# A nanobody against a Novosphingobium DUF1330 protein, variant by variant

The starting design is a nanobody that lays its CDR3 loop along a strand of its target, a DUF1330 domain-containing protein from Novosphingobium. Every structure and effect on binding here comes from computation, not experiment.

Target: MASYVLSMMNKHDLAKYGEYMAQGFVSLEGLPFEVVVGENLETLEGTAPGSSVVLMKFPDKDAAMKWYRSEAYQKAIPIRHQAAETIFAVHFTDDQ

Starting nanobody: EVQLVESGGGLVQAGGFLRLSCELRGSTLDGVFVAWFRQAPGKEREFVAGMLLGPIDVEFVKGRFTISRDNAKSTVYLQMSSLKPEDTAIYFCARLRRGRMTPLAESFDYWGRGTQVTVSS

Backbone model:
Amino acid sequence: MASYVLSMMNKHDLAKYGEYMAQGFVSLEGLPFEVVVGENLETLEGTAPGSSVVLMKFPDKDAAMKWYRSEAYQKAIPIRHQAAETIFAVHFTDDQ
Amino acid sequence: EVQLVESGGGLVQAGGFLRLSCELRGSTLDGVFVAWFRQAPGKEREFVAGMLLGPIDVEFVKGRFTISRDNAKSTVYLQMSSLKPEDTAIYFCARLRRGRMTPLAESFDYWGRGTQVTVSS
């Protein structure tokens, strides 16, 4: 049963976002994860309030929450906020 | 057809340095995630470093190694310094489909044949 973290954002400082990604990767060291990044979004229905989407996959909720709440990742979050406006960040599982 | 060609391996004394090269043929570098893995005898492949190649390059490294690229040569480099005998392994470069990143070897779609690095004490 896999866990997912889905986020949407508007990036306004790509260099700073790169710093965030490098720091965020340190927080993921040793964890089994996958990341998919969507940039050039095409709206099919409704209104997309952001221009970038990130989907992360973890083996279970414990792994996802351990990462998200880790000291290392929590230190990276302010850098992400300097680089991008977060529209949302949510967790869900594929057992629904 | 996408091909990844590693070079630069060899025998080196402990404390030394090597620069490994990974040339990507048949692929653009833009948006690609390139990673270096290593495999010591009897062990699983281990993520060493990676680089997301885009408008801004992002390095994913741990420890003593650095990673860089040369667009004109379609090449990604792994600079290895302060080498130790435990760094002895076959080093592979691998490429991941656009818009993806992972340290998990099973997710990579293209692999080089590898280059041997041997560090003597």

Numbering is sequential along each chain, not by an antibody scheme. Below, residues numbered up to 40 are the target's, and higher numbers are the binder's.

In CDR3, Gly99 and Met101 form backbone hydrogen bonds with target Val37 and Val35, as paired strands do. CDR2 rests against a target helix at Ala15, Met21 and Ala22. From the framework, Phe47 and Phe60 meet target Phe25, and Lys62 reaches target Glu29.

## L52P/L104W

Leu52 grazes target Met21, and Leu104 lies against Pro32 and Glu34. With L52P/L104W, predicted binding gets much worse. No reliable pose emerges. Proline may distort CDR2, or tryptophan may be too bulky.

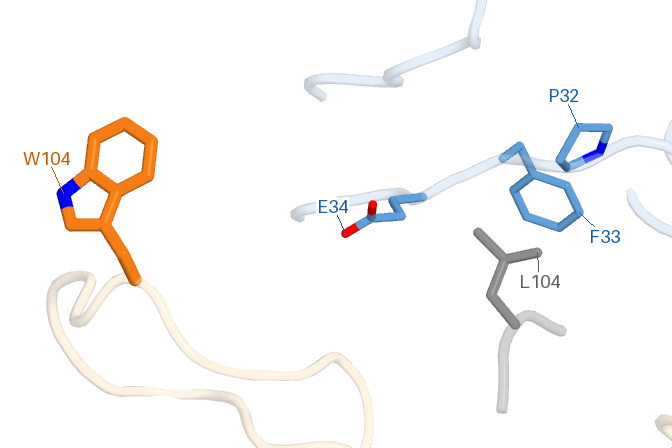
L104W overlaid on the earlier pose near target Pro32, Phe33 and Glu34, with the old side chain gray, the new orange and the target blue. Dashes in these pictures mark polar contacts in a single prediction; the text follows the consensus of the predictions, so the two can differ.

## I56V/R100Y/D109P

Ile56 contacts target Ala15, Arg100 contacts Val36, and Asp109 has no steady partner. Predicted binding for this variant seems stronger than for the starting design, so all three replacements carry forward. Tyr100 keeps the Val36 contact, Val56 eases off Ala15, and Val58 gains target Gly18. An aromatic ring may suit nonpolar Val36, but no replacement is tested alone.

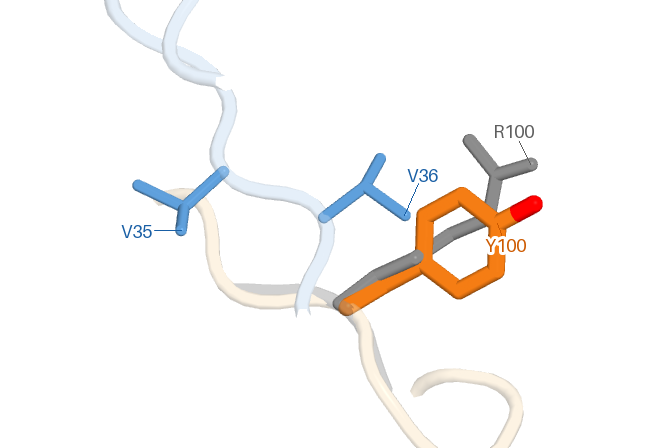
R100Y beside target Val35 and Val36.

## V58T/T102K

Val58 nestles against target Gly18, Met21 and Ala22, while Thr102 hydrogen-bonds to the Phe33 backbone and touches Glu34. In this model, V58T/T102K appears to leave the nanobody far worse at binding. Its placement is uncertain. Threonine may be too polar for the helix patch, or lysine too long to preserve the hydrogen bond.

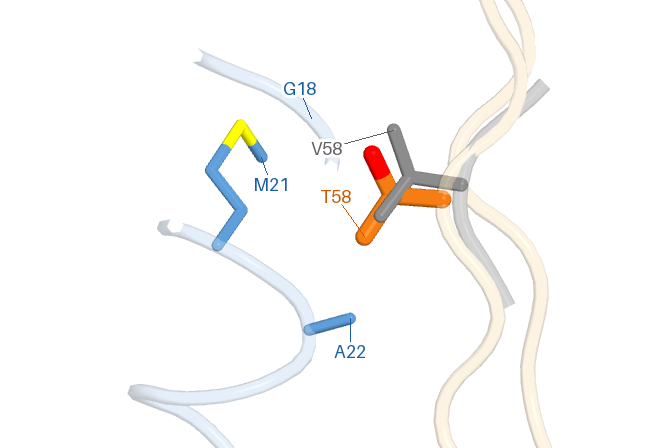
V58T overlaid on the earlier pose near target Gly18, Met21 and Ala22.

## T102H/P103F

Thr102 bonds to the backbone of target Phe33, and Pro103 rests against the same residue. If we introduce T102H/P103F, we see much looser predicted binding. The model finds no convincing pose, perhaps because larger rings crowd this close approach.

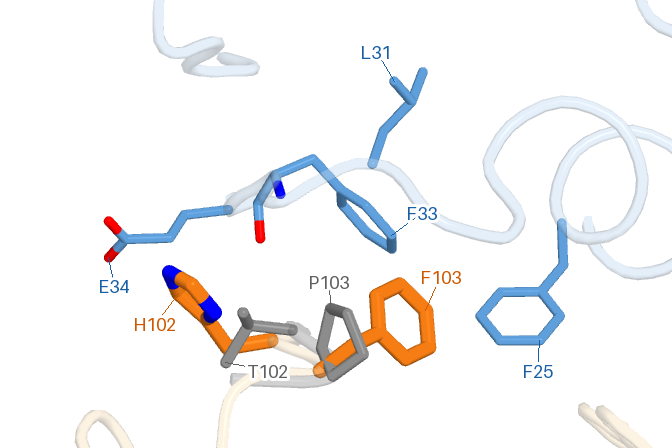
T102H/P103F overlaid on the earlier pose near target Phe25, Leu31, Phe33 and Glu34.

## V56E/R98G/T102I

Val56 brushes target Ala15, Arg98 has no steady contact, and Thr102 engages Phe33 and Glu34. With these replacements, modelled binding gets much worse. The pose changes, leaving Glu56 and Gly98 without partners and Ile102 just grazing Glu34. Losing the threonine hydroxyl may contribute.

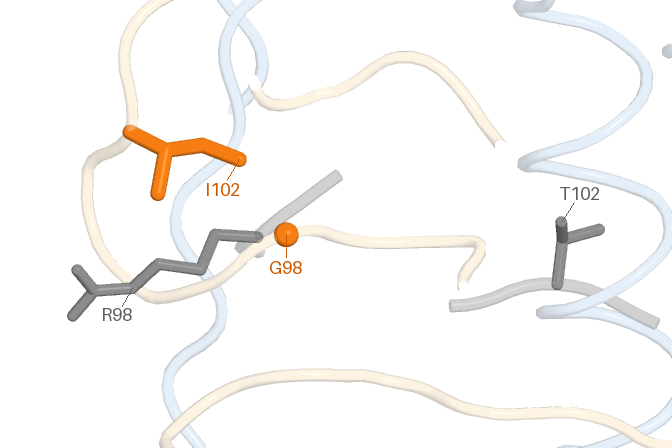
T102I and R98G, with the old binder overlaid on the new pose and no target residue close enough to draw.

## V58L/Y100T/P103T

Val58 sits on the target helix, Tyr100 on Val36 and Pro103 on Phe33. Computed binding strength seems far lower than for the best design so far. Without a dependable pose, crowding by leucine and loss of proline's stiffness are only possible explanations.

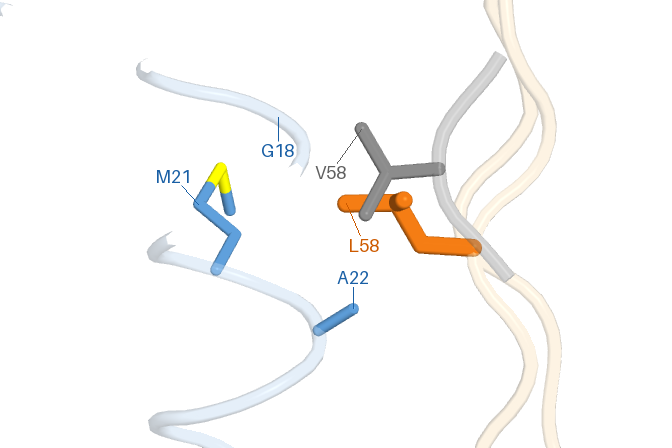
V58L beside target Gly18, Met21 and Ala22.

## S107R

Ser107 hardly reaches target Glu34. In this model, S107R appears to make the nanobody better at binding, and it is kept. Arg107 forms a salt bridge with Glu34, while Tyr100 now leans on that glutamate and hydrogen-bonds to it. A long, positive side chain probably spans a gap that serine cannot.

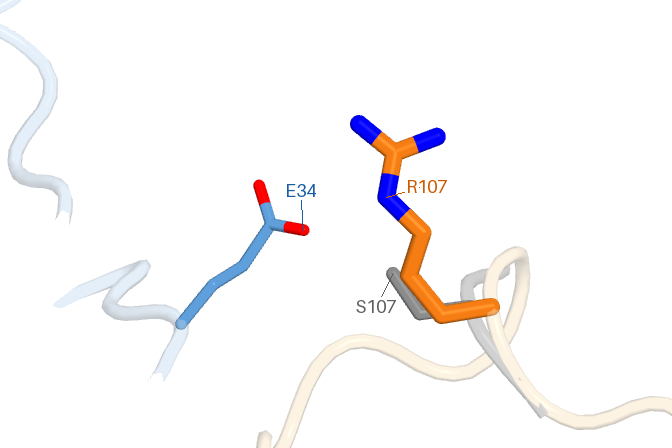
S107R beside target Glu34.

## M101I/L104Y

Met101 lies against target Met21 and Val35, and Leu104 against Pro32 and Glu34. Introducing M101I/L104Y gives much looser predicted binding. Ile101 keeps its hold on Val35 but loses Met21, and Tyr104 shifts to Phe33. Tyr100 lets go of Glu34, and a salt bridge from Lys62 to target Glu29 disappears. Isoleucine may be too short to reach the helix, though tyrosine could also displace the loop.

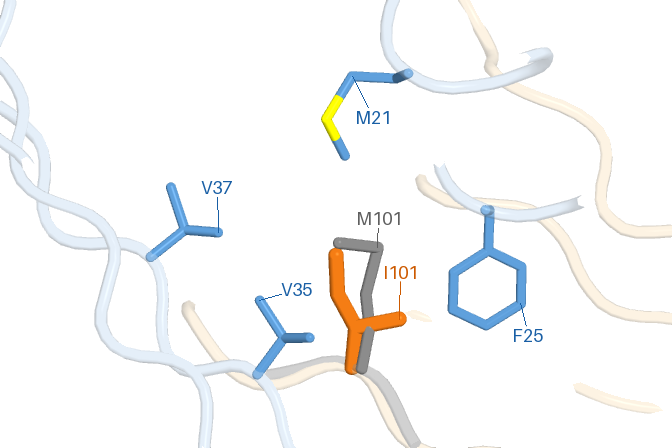
M101I beside target Met21, Phe25, Val35 and Val37.

## M101L/L104V/R107H

Met101 spans target Met21 and Val35, Leu104 covers Pro32 and Glu34, and Arg107 pairs with Glu34. When all three change, predicted binding gets much worse. No trustworthy pose remains. Histidine, mostly uncharged, is probably a poor partner for glutamate, and the other replacements may loosen the packing.

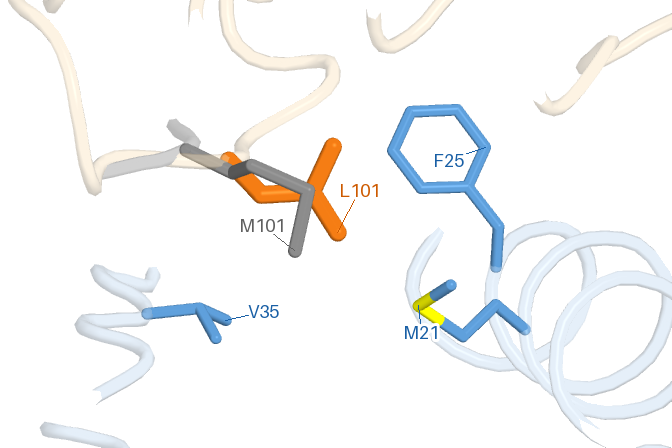
M101L beside target Met21, Phe25 and Val35.

## R107A

Arg107 makes the salt bridge to target Glu34. Modelled affinity for R107A seems far lower than for the best design so far. Ala107 has no steady contact, and Lys62 loses its bridge to target Glu29. This lone replacement supports the inference that reach and charge matter at 107.

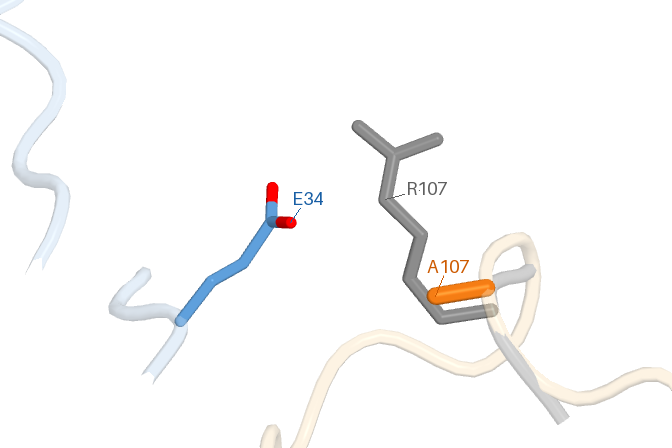
R107A beside target Glu34.

## G99Y/M101F

Gly99 holds target Val37 through backbone alone, while Met101 bonds to Val35 and touches both it and Met21. In this model, G99Y/M101F appears to improve binding, and both replacements carry forward. The backbone bonds survive, Tyr99 rests on Val37, and Phe101 adds Phe33 to the methionine's contacts. The rings probably bury more nonpolar surface, though their shares cannot be separated.

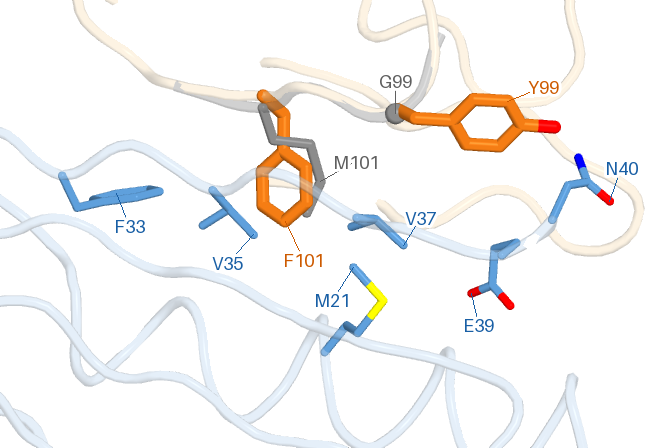
G99Y/M101F beside target Met21, Phe33, Val35, Val37, Glu39 and Asn40.

## Y99G/F101P/P103N

Tyr99 and Phe101 pair with target Val37 and Val35, and Pro103 meets Phe33. If we make these replacements, computed binding is much looser. The pose is unresolved. Proline lacks a backbone NH, so at 101 it could interrupt the strand pairing.

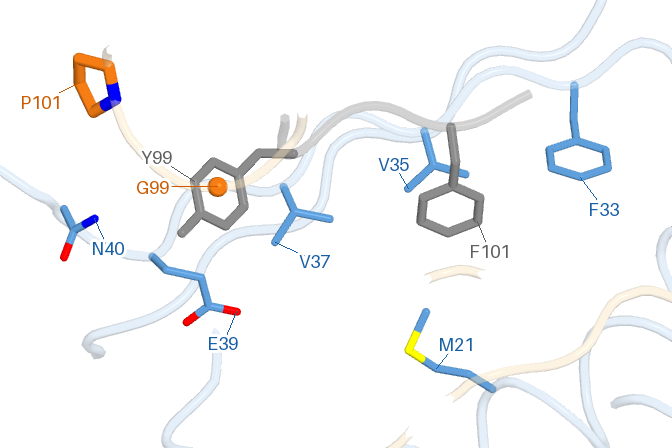
Y99G and F101P overlaid on the earlier pose near target Met21, Phe33, Val35 and Val37.

## Y100T/R107K

Tyr100 and Arg107 share target Glu34, and the tyrosine also covers Val36. With Y100T/R107K, predicted binding gets worse. Lys107 preserves the salt bridge, but Thr100 touches only Val36. The lost tyrosine contacts with Glu34 are a likely cause, although lysine may also carry a cost.

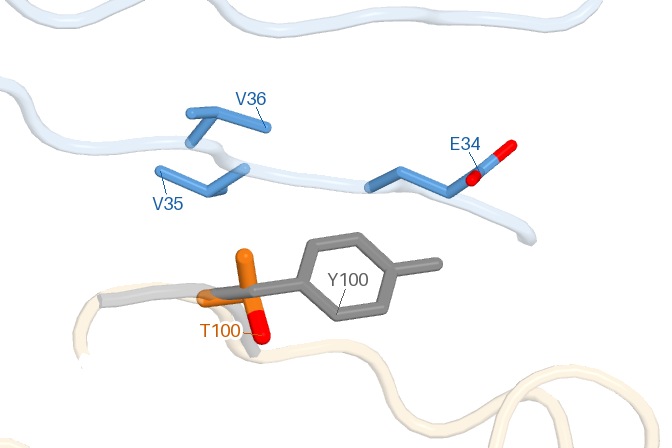
Y100T beside target Glu34, Val35 and Val36.

## T102V/P103V

Thr102 and Pro103 both engage target Phe33. Predicted affinity for this variant seems far below that of the best design so far. No pose is well supported. Valine mimics threonine's shape without its hydroxyl and lacks proline's constraint, and either difference could matter.

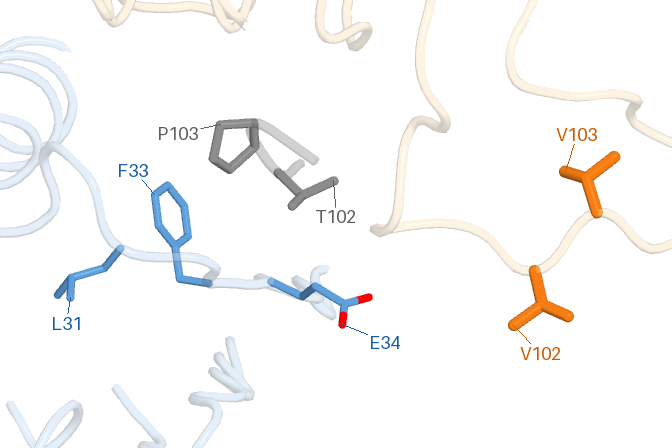
T102V/P103V overlaid on the earlier pose near target Leu31, Phe33 and Glu34.

## L52E/Y100V

Leu52 now presses against target Met21, and Tyr100 against Glu34 and Val36. In this model, L52E/Y100V appears to leave a far weaker binder. Glu52 only skims Met21, and Val100 loses Glu34 while grazing Val35 and Val36. New contacts from Phe60 to target Met21 and Tyr99 to target Glu39 do not compensate. Charge beside methionine and a shorter reach at 100 plausibly both hurt.

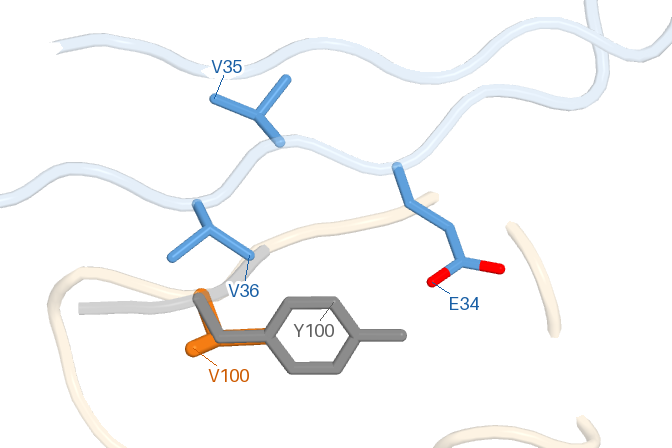
Y100V beside target Glu34, Val35 and Val36.

## Y99G/Y100R/P103T

Tyr99 holds target Val37, Tyr100 holds Glu34 and Val36, and Pro103 touches Phe33. Introducing these replacements gives much looser modelled binding. The nanobody sits differently, and none of the new residues makes steady contact. Gly99 and Arg100 fit the starting pose, which casts suspicion on P103T without isolating it.

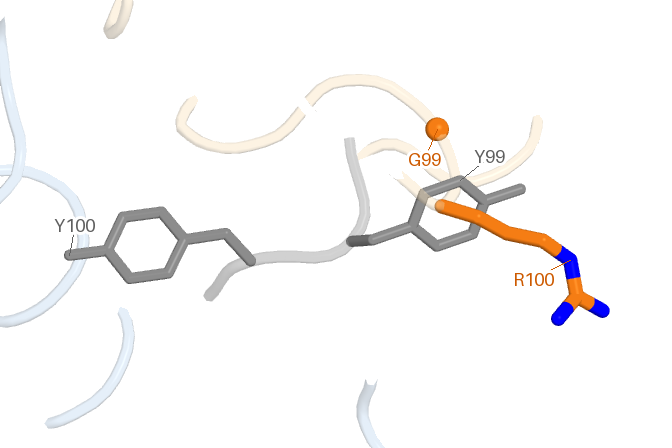
Y99G and Y100R, with the old binder overlaid on the new pose and no target residue near enough to show.

## T102M/L104I/R107K

Thr102, Leu104 and Arg107 all contact target Glu34. With this variant, predicted binding gets much worse. The nanobody cannot be placed reliably. Since lysine can keep the salt bridge, the missing hydroxyl at 102 or altered branching at 104 seems a likelier cause.

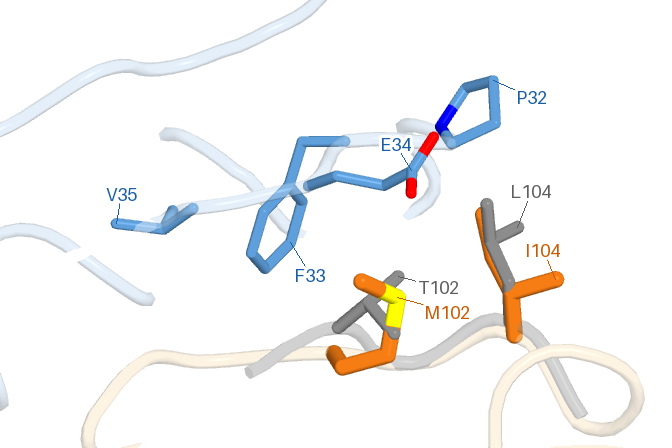
T102M and L104I overlaid on the earlier pose near target Pro32, Phe33, Glu34 and Val35.

## L52I/F101Y/P103E

Leu52 and Phe101 share target Met21, while Phe101 and Pro103 share Phe33. Computed binding seems far weaker than for the best design so far. In a changed pose, Ile52 brushes Met21, and Tyr101 and Glu103 have no steady partners. A hydroxyl and a charge may be costly to bury on this nonpolar surface.

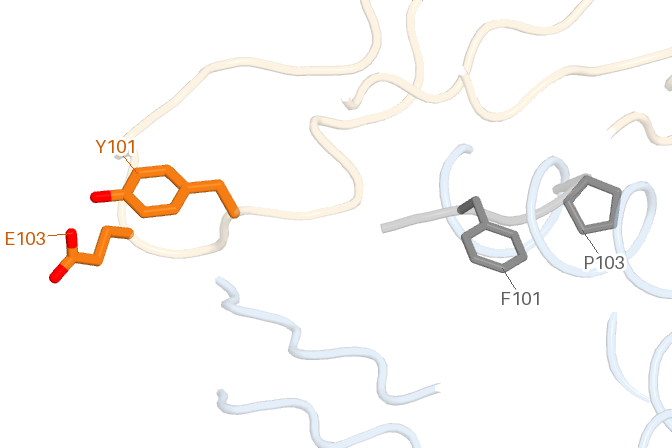
F101Y and P103E, with the old binder overlaid on the new pose and no target residue within drawing range.

## I56V/G99Y/R100Y/M101F/S107R/D109P together

The best design overall carries these six replacements: EVQLVESGGGLVQAGGFLRLSCELRGSTLDGVFVAWFRQAPGKEREFVAGMLLGPVDVEFVKGRFTISRDNAKSTVYLQMSSLKPEDTAIYFCARLRRYYFTPLAERFPYWGRGTQVTVSS

Its predicted binding is far better than the starting design's, and its interface is modelled with moderate confidence.

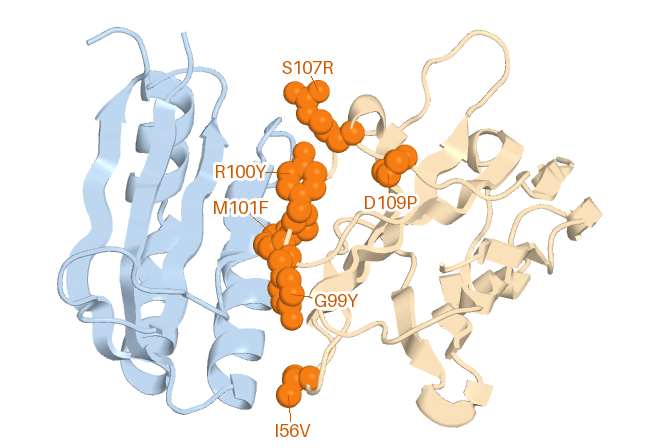
The final complex, with the target pale blue, the binder pale orange and side chains that differ from the start as orange spheres.

## What this target wants

The predictions favor a CDR3 whose backbone pairs with target Val35 and Val37, with aromatic side chains along it: Tyr99 on Val37, Tyr100 across Val36 and Glu34, and Phe101 among Met21, Phe33 and Val35. The clearest evidence is for a long, positive side chain at 107, with arginine bridging to target Glu34.

They also favor keeping Thr102 for its hydrogen bond, and Pro103 and Leu104 for their fit against target Pro32 to Glu34. Every variant altering this stretch fares far worse, though always with several replacements at once. Against the target helix, the favored surface is nonpolar: Leu52, Val56 and Val58, with framework Phe47 and Phe60 on target Phe25.

With the same caution, the predictions argue against proline at 52 or 101, polar or charged groups at 52, 58, 101 or 103, and short side chains at 100 or 107.